# Mutating a nanobody against a DUF2693 domain-containing protein

The target was a DUF2693 domain-containing protein: MAIENRNQLSEIMNLAWQMVKRNGYTMSEALKVAWTNIKLLALLQKKIVEFYFKKTDGTLRQAFGTLKEGLIGEVKGTGRNLNDNLQVYWDTEKEEYRCFKKCNLVRFSK

The starting nanobody, numbered sequentially along its chain, was: EVQLVESGGGVVQPGRSLRLSCAASGFTLSDDEMHWVRQAPGKGLEWIGNIENSGTTDYNPSLKSLVTISRDDSTNTLYLQMNSLRAEDTAIYYCARVGPTSPGDPGDYTLSWGKGTLVTVSS

Modelled complex:
Amino acid sequence: MAIENRNQLSEIMNLAWQMVKRNGYTMSEALKVAWTNIKLLALLQKKIVEFYFKKTDGTLRQAFGTLKEGLIGEVKGTGRNLNDNLQVYWDTEKEEYRCFKKCNLVRFSK
Amino acid sequence: EVQLVESGGGVVQPGRSLRLSCAASGFTLSDDEMHWVRQAPGKGLEWIGNIENSGTTDYNPSLKSLVTISRDDSTNTLYLQMNSLRAEDTAIYYCARVGPTSPGDPGDYTLSWGKGTLVTVSS
Repeated sequence: MAIENRNQLSEIMNLAWQMVKRNGYTMSEALKVAWTNIKLLALLQKKIVEFYFKKTDGTLRQAFGTLKEGLIGEVKGTGRNLNDNLQVYWDTEKEEYRCFKKCNLVRFSK
Repeated sequence: EVQLVESGGGVVQPGRSLRLSCAASGFTLSDDEMHWVRQAPGKGLEWIGNIENSGTTDYNPSLKSLVTISRDDSTNTLYLQMNSLRAEDTAIYYCARVGPTSPGDPGDYTLSWGKGTLVTVSS
């Protein structure tokens, strides 16, 4: 898939490098996961997305989440990211903000 | 219920040191990833650093020489030591938790924030 703009390429490279440094990924593995994160973030701004990430016990978590204004509940917590390594989302099933480590993202459904 | 209460803020002269505390309840602090973050007036959030459940710390490179994060597992308390304080260190300081929403729910992370404690560096 073509990269949609030059800022997106820069974000992918920065995120991938962090995964190589911090999470022991090869650059090839890190680029794949970083690209998946950038695509997911774009969709989260538009709609509720089904996505999957590895939990702390190594098992797979299915989530349905969004960052689109109007779909986010009124609430406790904040949608603000702590740093570049975490992705915060509104979990529509749990009705609260949740987060996952970007290095653990596996896939999403369009 | 997860609760985080920061303390130790106040007015301090430039060049002085200050230690902030974050009292945690509703979870075991050493089981989760804990962070310090600050927000200066009119500015966005600035990540200071974290301590992982292993005890490994990581810091914002621009602040690394000025700060140390530690915890006391016996009192379930997180600390931020700040040295050589400057006027630009004036901010509200928050502790934050990344961890499970409840015991036995592995991998469902939530981000919980304290109320913050104000540090004013002023002569």

All structures and effects on binding came from a model that predicts complexes and rates their interfaces, not from measurement.

## The base and tip of CDR3

Round 1 introduced A96V at the base of the binder's CDR3, and the mutation was predicted to improve binding. Alanine had only grazed target L82, whereas valine rested against it. The extra methyl groups probably filled space beside that hydrophobic side chain. Binder Y109 also gained contact with target K101, and V96 was carried forward.

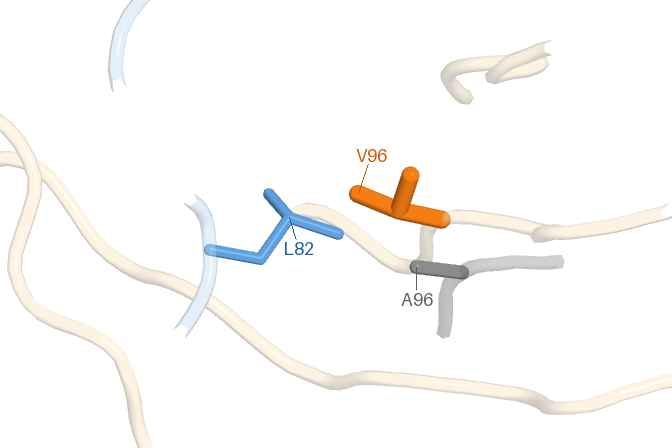
A96V is shown beside target L82, with the old side chain in gray, the new one in orange and the target in blue. These views use one predicted model apiece and draw its polar contacts as dashes; a bond that most other predictions lack is treated as absent in the text.

Round 2 added P106W at the CDR3 tip, which was expected to enhance affinity. Proline had brushed target T56, while tryptophan formed a backbone-to-backbone hydrogen bond with it. Binder D108 also gained contact with target F53, and binder L111 with target R98. Since the new bond used main-chain atoms, the benefit may have come from how the loop sat rather than from the indole ring. This became the best design so far.

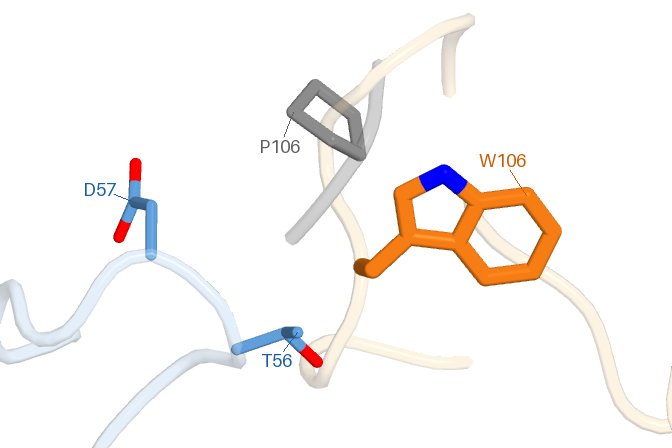
P106W is shown with target T56 and D57.

Round 3 combined L29I in CDR1 with T101N and W106P in CDR3, and was inferior by the score. Binder position 29 had no stable contact before or after. Threonine at 101 had leaned on target R98, but asparagine only skimmed that residue and target E96. Restoring proline removed the backbone bond to target T56, which could account for the decline, although the other mutations were not isolated. None was kept.

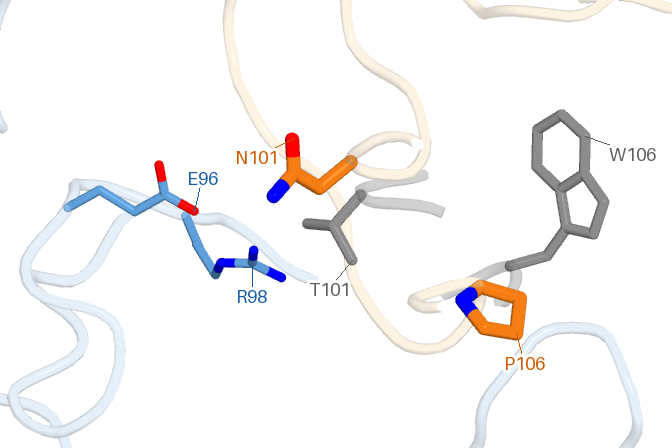
W106P and T101N are shown with target E96 and R98, with the old binder laid onto the new pose.

## CDR1 and the body of CDR3

In round 4, H35Y in CDR1 with V98A and Y109H in CDR3 was predicted to impair binding severely. Binder H35 had lain against target L82, and binder V98 had lightly touched target L82, L86 and C99. Binder Y109 had shared a backbone hydrogen bond with target C99 and lain against C99 and K101 on that strand. The variant could not be placed reliably on the target, leaving the cause unresolved, and it was dropped.

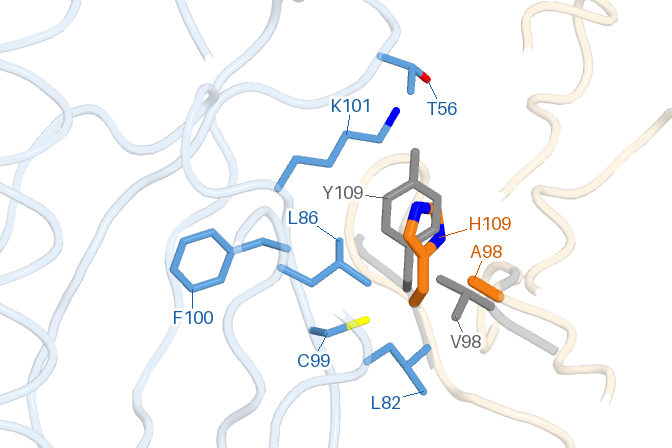
Y109H and V98A are shown with target residues including L82, L86, C99 and K101.

Round 5 tested D105N in CDR3, and predicted binding was essentially unchanged. The aspartate's salt bridge to target K55 became a hydrogen bond from asparagine, suggesting that a neutral polar group served about as well as a charge. The best design so far retained D105.

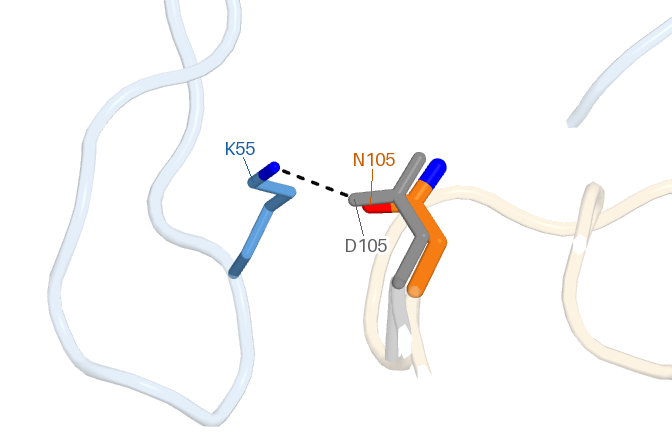
D105N is shown beside target K55.

Round 6 brought D105Y, D108Y and L111D into CDR3, a set expected to reduce affinity sharply. No reliable complex emerged, and the set was discarded. It removed the aspartates that had formed salt bridges from binder 105 to target K55 and from binder 108 to target R61 and R98. It also put a charge where binder L111 had nestled among target L82, V88, R98 and C99. Losing ion pairs and burying a carboxylate were both plausible costs.

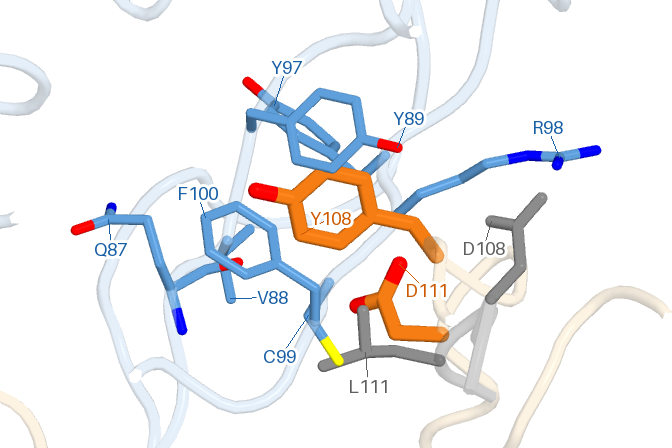
D108Y and L111D are shown with target residues including V88, Y89, R98 and C99, with the variant laid onto the earlier design's pose.

The CDR3 mutations of round 7, V96F, G107I and Y109W, were far inferior by the score and were not kept. Each enlarged a residue already close to the target: valine against target L82, glycine near target F53, K55, T56, C99 and F100, and tyrosine along target C99 and K101. Crowding was a reasonable explanation, but the variant's placement was too uncertain to confirm it.

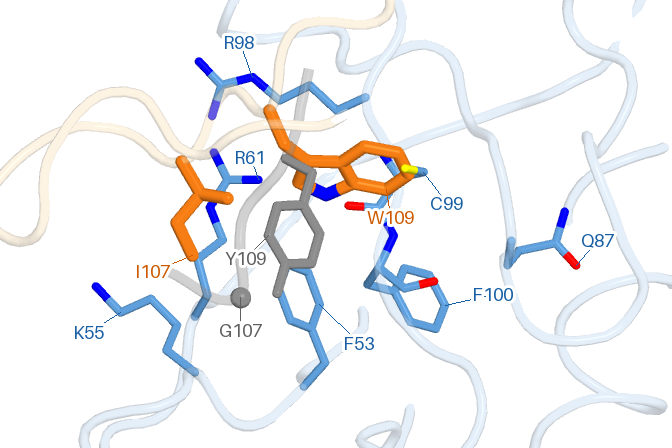
Y109W and G107I are shown with target residues including F53, K55, C99 and F100, with the variant laid onto the earlier design's pose.

## Around target K101 and R98

Round 8 made the single mutation Y109R, which was predicted to impair binding greatly. Arginine preserved the backbone bond and close contact with target C99, but brought a positive charge near target K101. The salt bridge between binder E33 and that lysine also disappeared. Repulsion probably contributed, and tyrosine stayed.

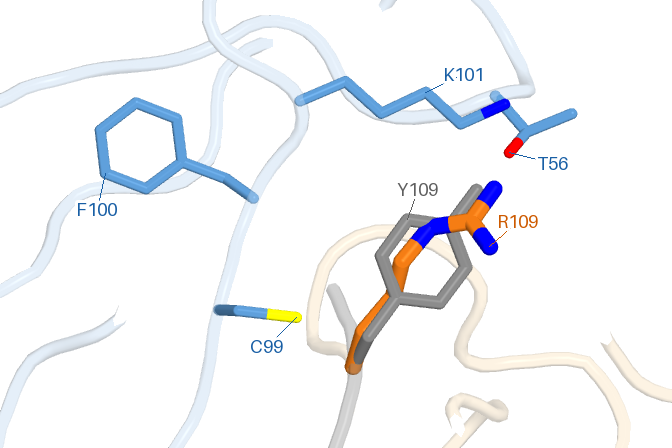
Y109R is shown with target T56, C99, F100 and K101.

In round 9, E33M in CDR1 left expected affinity about the same. Methionine gave up the salt bridge to target K101 and found no lasting partner, while framework residue L45 of the binder gained contact with target R80. The bridge thus appeared dispensable, making its loss an unlikely sole explanation for round 8. E33 was retained.

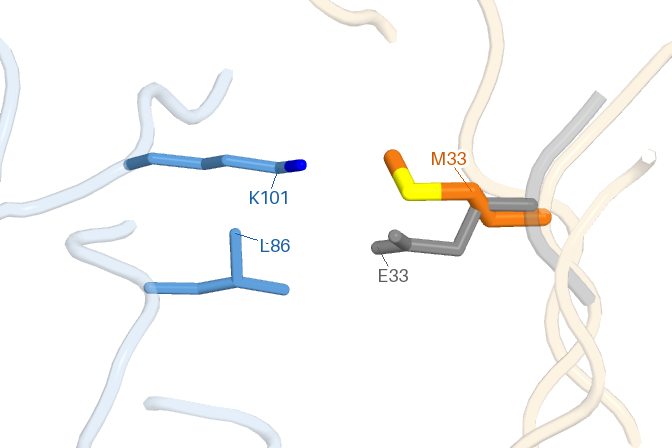
E33M is shown with target L86 and K101.

Round 10 lengthened a CDR3 side chain with D108E and was expected to reduce affinity. Glutamate kept the contact with target F53 and the salt bridges to target R61 and R98, but came close to the negative charge of target D91. The extra methylene may have positioned the carboxylate less well among these charges. Aspartate was kept.

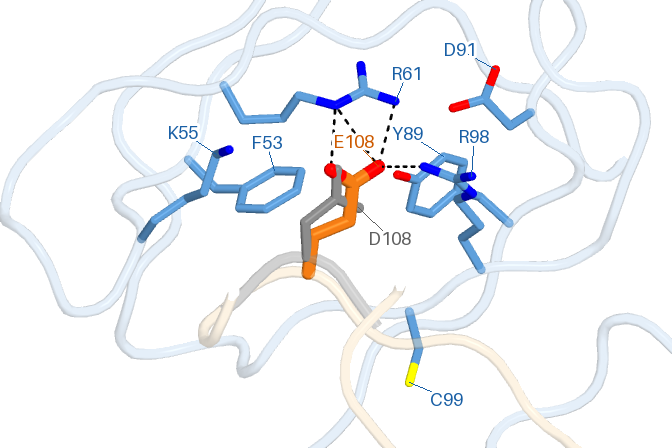
D108E is shown with target residues including F53, R61, D91 and R98.

## The target surface from L82 to V88

Round 11 combined V96A, W106P and L111V, and the result was far inferior by the score. The two reversions undid the earlier gains, loosening contact with target L82 and removing the backbone bond to target T56. Binder D108 also lost contact with target F53. Valine at 111 still met target L82 and C99 and gained a backbone bond to target Y97, but no longer reached target V88 or R98. Its own effect could not be separated from the reversions, and the variant was set aside.

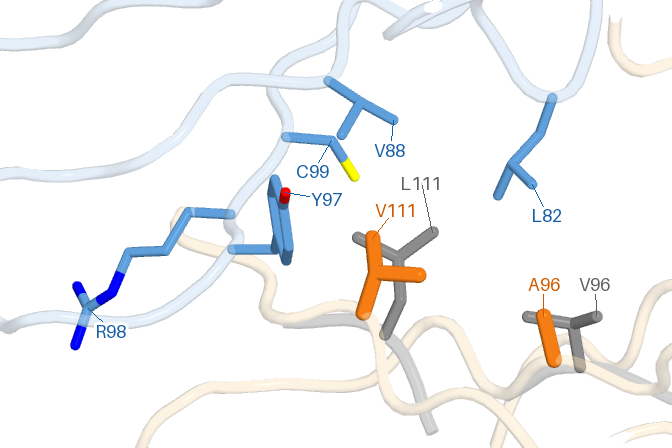
L111V and V96A are shown with target L82, V88, Y97, R98 and C99.

Round 12 tried E33Q, with no appreciable change in predicted binding. The salt bridge gave way to glancing contacts with target L86 and K101, and binder D108 gained contact with target K55. Like methionine, glutamine suggested that binder position 33 did not need a charge. The best design so far remained that of round 2.

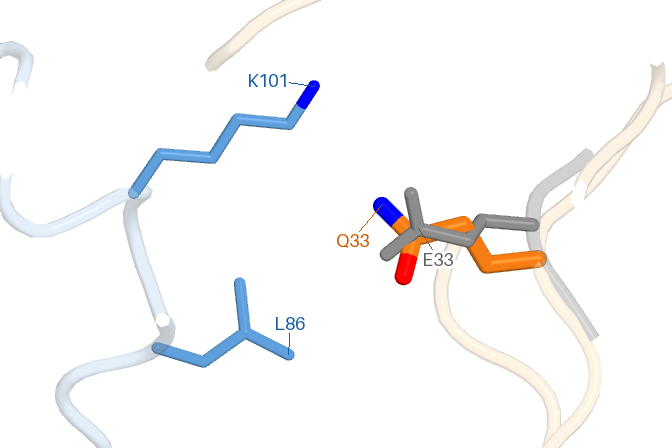
E33Q is shown with target L86 and K101.

## The CDR3 tip and target K55 to D57

G107M, in round 13, was predicted to impair binding severely and was not adopted. Glycine had sat lightly against target F53, K55, T56, C99 and F100, whereas the methionine variant had no dependable bound arrangement. There may have been no room for a large side chain, or the loop may have needed backbone angles that favor glycine. Either reading also fitted the isoleutine-containing variant of round 7.

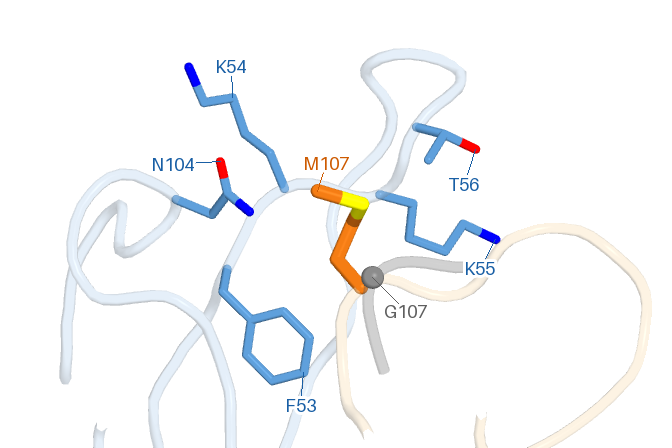
G107M is shown with target residues including F53, K54, K55 and T56.

Round 14 combined S102D, D105N and W106P in CDR3, and together they were expected to enhance affinity. Binder position 102, previously without a stable contact, now brushed target K55. At 105, the salt bridge gave way to a network in which asparagine lay against target K55 and D57, bonded to K55 through its own backbone, and formed hydrogen bonds to the backbone of target T56 and D57 and to the D57 side chain. Proline at 106 now held the backbone bond to target T56, so tryptophan was not required for it. Elsewhere, binder L45 met target R80, and binder D108 came near the like charge of target D91.

D105N alone had been neutral, and proline had been inferior to tryptophan in round 2, so the gain seemed to depend on the combination, although S102D was never tested alone. All three mutations joined V96 in the best design so far.

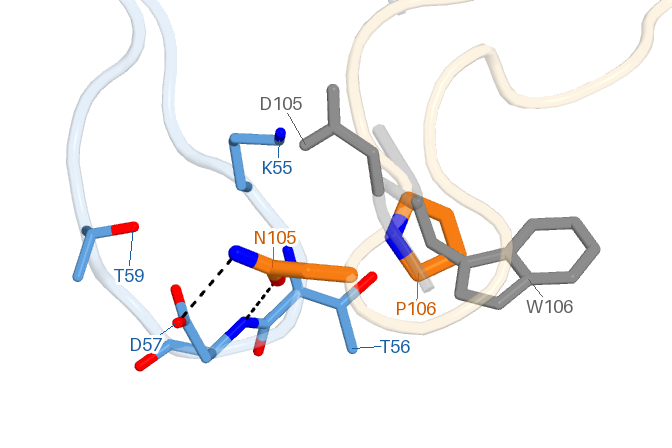
D105N and W106P are shown with target K55, T56, D57 and T59.

## Contacts across the three CDRs

Round 15 combined N50Q in CDR2 with D102I and Y109F in CDR3, and was far inferior by the score. Glutamine at 50 gained faint contacts with target R22 and N83, while isoleucine at 102 lost touch with target K55. Phenylalanine at 109 kept the backbone bond to target C99 but traded contact with target K101 for T56. Binder T110 gained a hydrogen bond to the backbone of target Y97, yet binder N105 lost its close fit against target K55 and its bonds to the T56 and D57 backbone. That frayed network may explain the drop, though no single mutation could be blamed. None was carried forward.

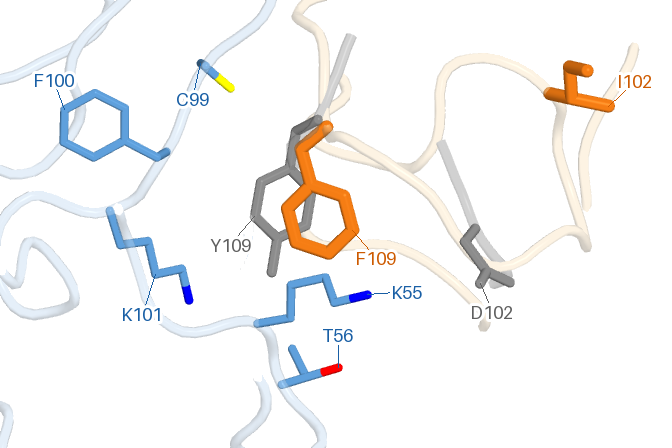
Y109F and D102I are shown with target K55, T56, C99, F100 and K101.

Round 16 tested D108Y alone, and it was expected to reduce affinity greatly. Aspartate had formed salt bridges with target R61 and R98, a hydrogen bond with target Y89 and a contact with target F53. With tyrosine, no trustworthy complex was predicted. A bulky neutral ring apparently could not replace a compact anion beside two arginines, in keeping with round 6. D108 stayed.

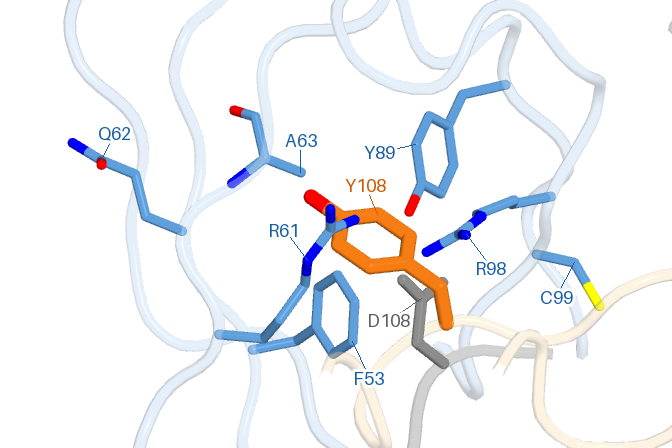
D108Y is shown with target residues including F53, R61, Y89 and R98, with the variant laid onto the earlier design's pose.

Round 17 changed one residue in each CDR, with H35R, D58G and N105R, and was predicted to impair binding heavily. Binder H35 had rested on target L82, binder D58 had formed a salt bridge with target R22, and binder N105 had held the network along target K55 to D57. Adding two arginines and removing an acid probably suited this largely basic surface poorly, but the variant could not be positioned well enough to tell. It was dropped.

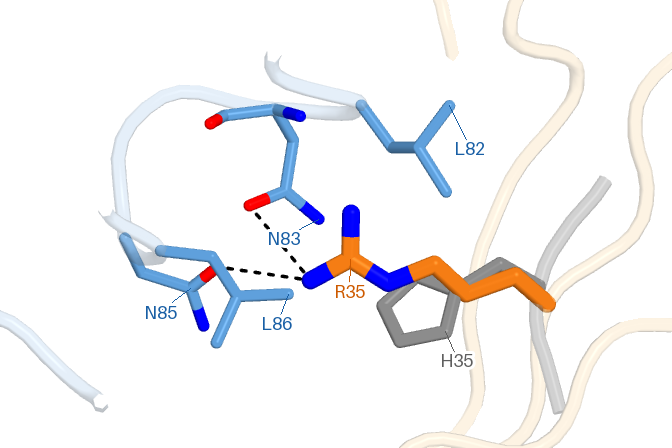
H35R is shown with target L82, N83, N85 and L86.

## The whole interface

The best design overall came from round 14 and differed from the start by A96V, S102D and D105N. It was far superior to the start by the score, and its interface was predicted with confidence.

Its sequence was: EVQLVESGGGVVQPGRSLRLSCAASGFTLSDDEMHWVRQAPGKGLEWIGNIENSGTTDYNPSLKSLVTISRDDSTNTLYLQMNSLRAEDTAIYYCVRVGPTDPGNPGDYTLSWGKGTLVTVSS

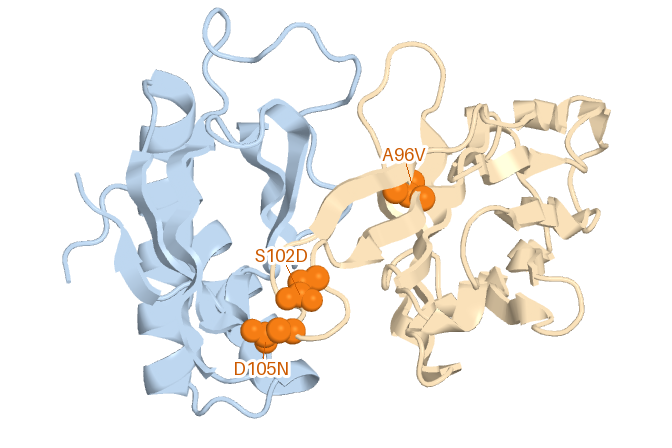
The whole final complex is shown with the target in pale blue, the binder in pale orange and the side chains that differ from the start as orange spheres.

The predictions favored a binder that surrounded target L82 with uncharged, largely hydrophobic side chains: H35, W47, V96, L111 and W113, with valine preferred over alanine at 96. Along the target's strands, they favored a short acid at binder 108 for target R61 and R98, glycine at 107, and tyrosine at 109 with its backbone paired to target C99. At the CDR3 tip, they favored hydrogen bonding to target K55 through D57, best achieved with binder D102, N105 and P106 together. Binder position 33 tolerated the loss of its charge.

The predictions argued against bulk at binder 107, a longer or aromatic side chain at 108, and a positive charge at 109 beside target K101. Charges at binder 35 and 111 also looked unfavorable, though they were tried only alongside other mutations.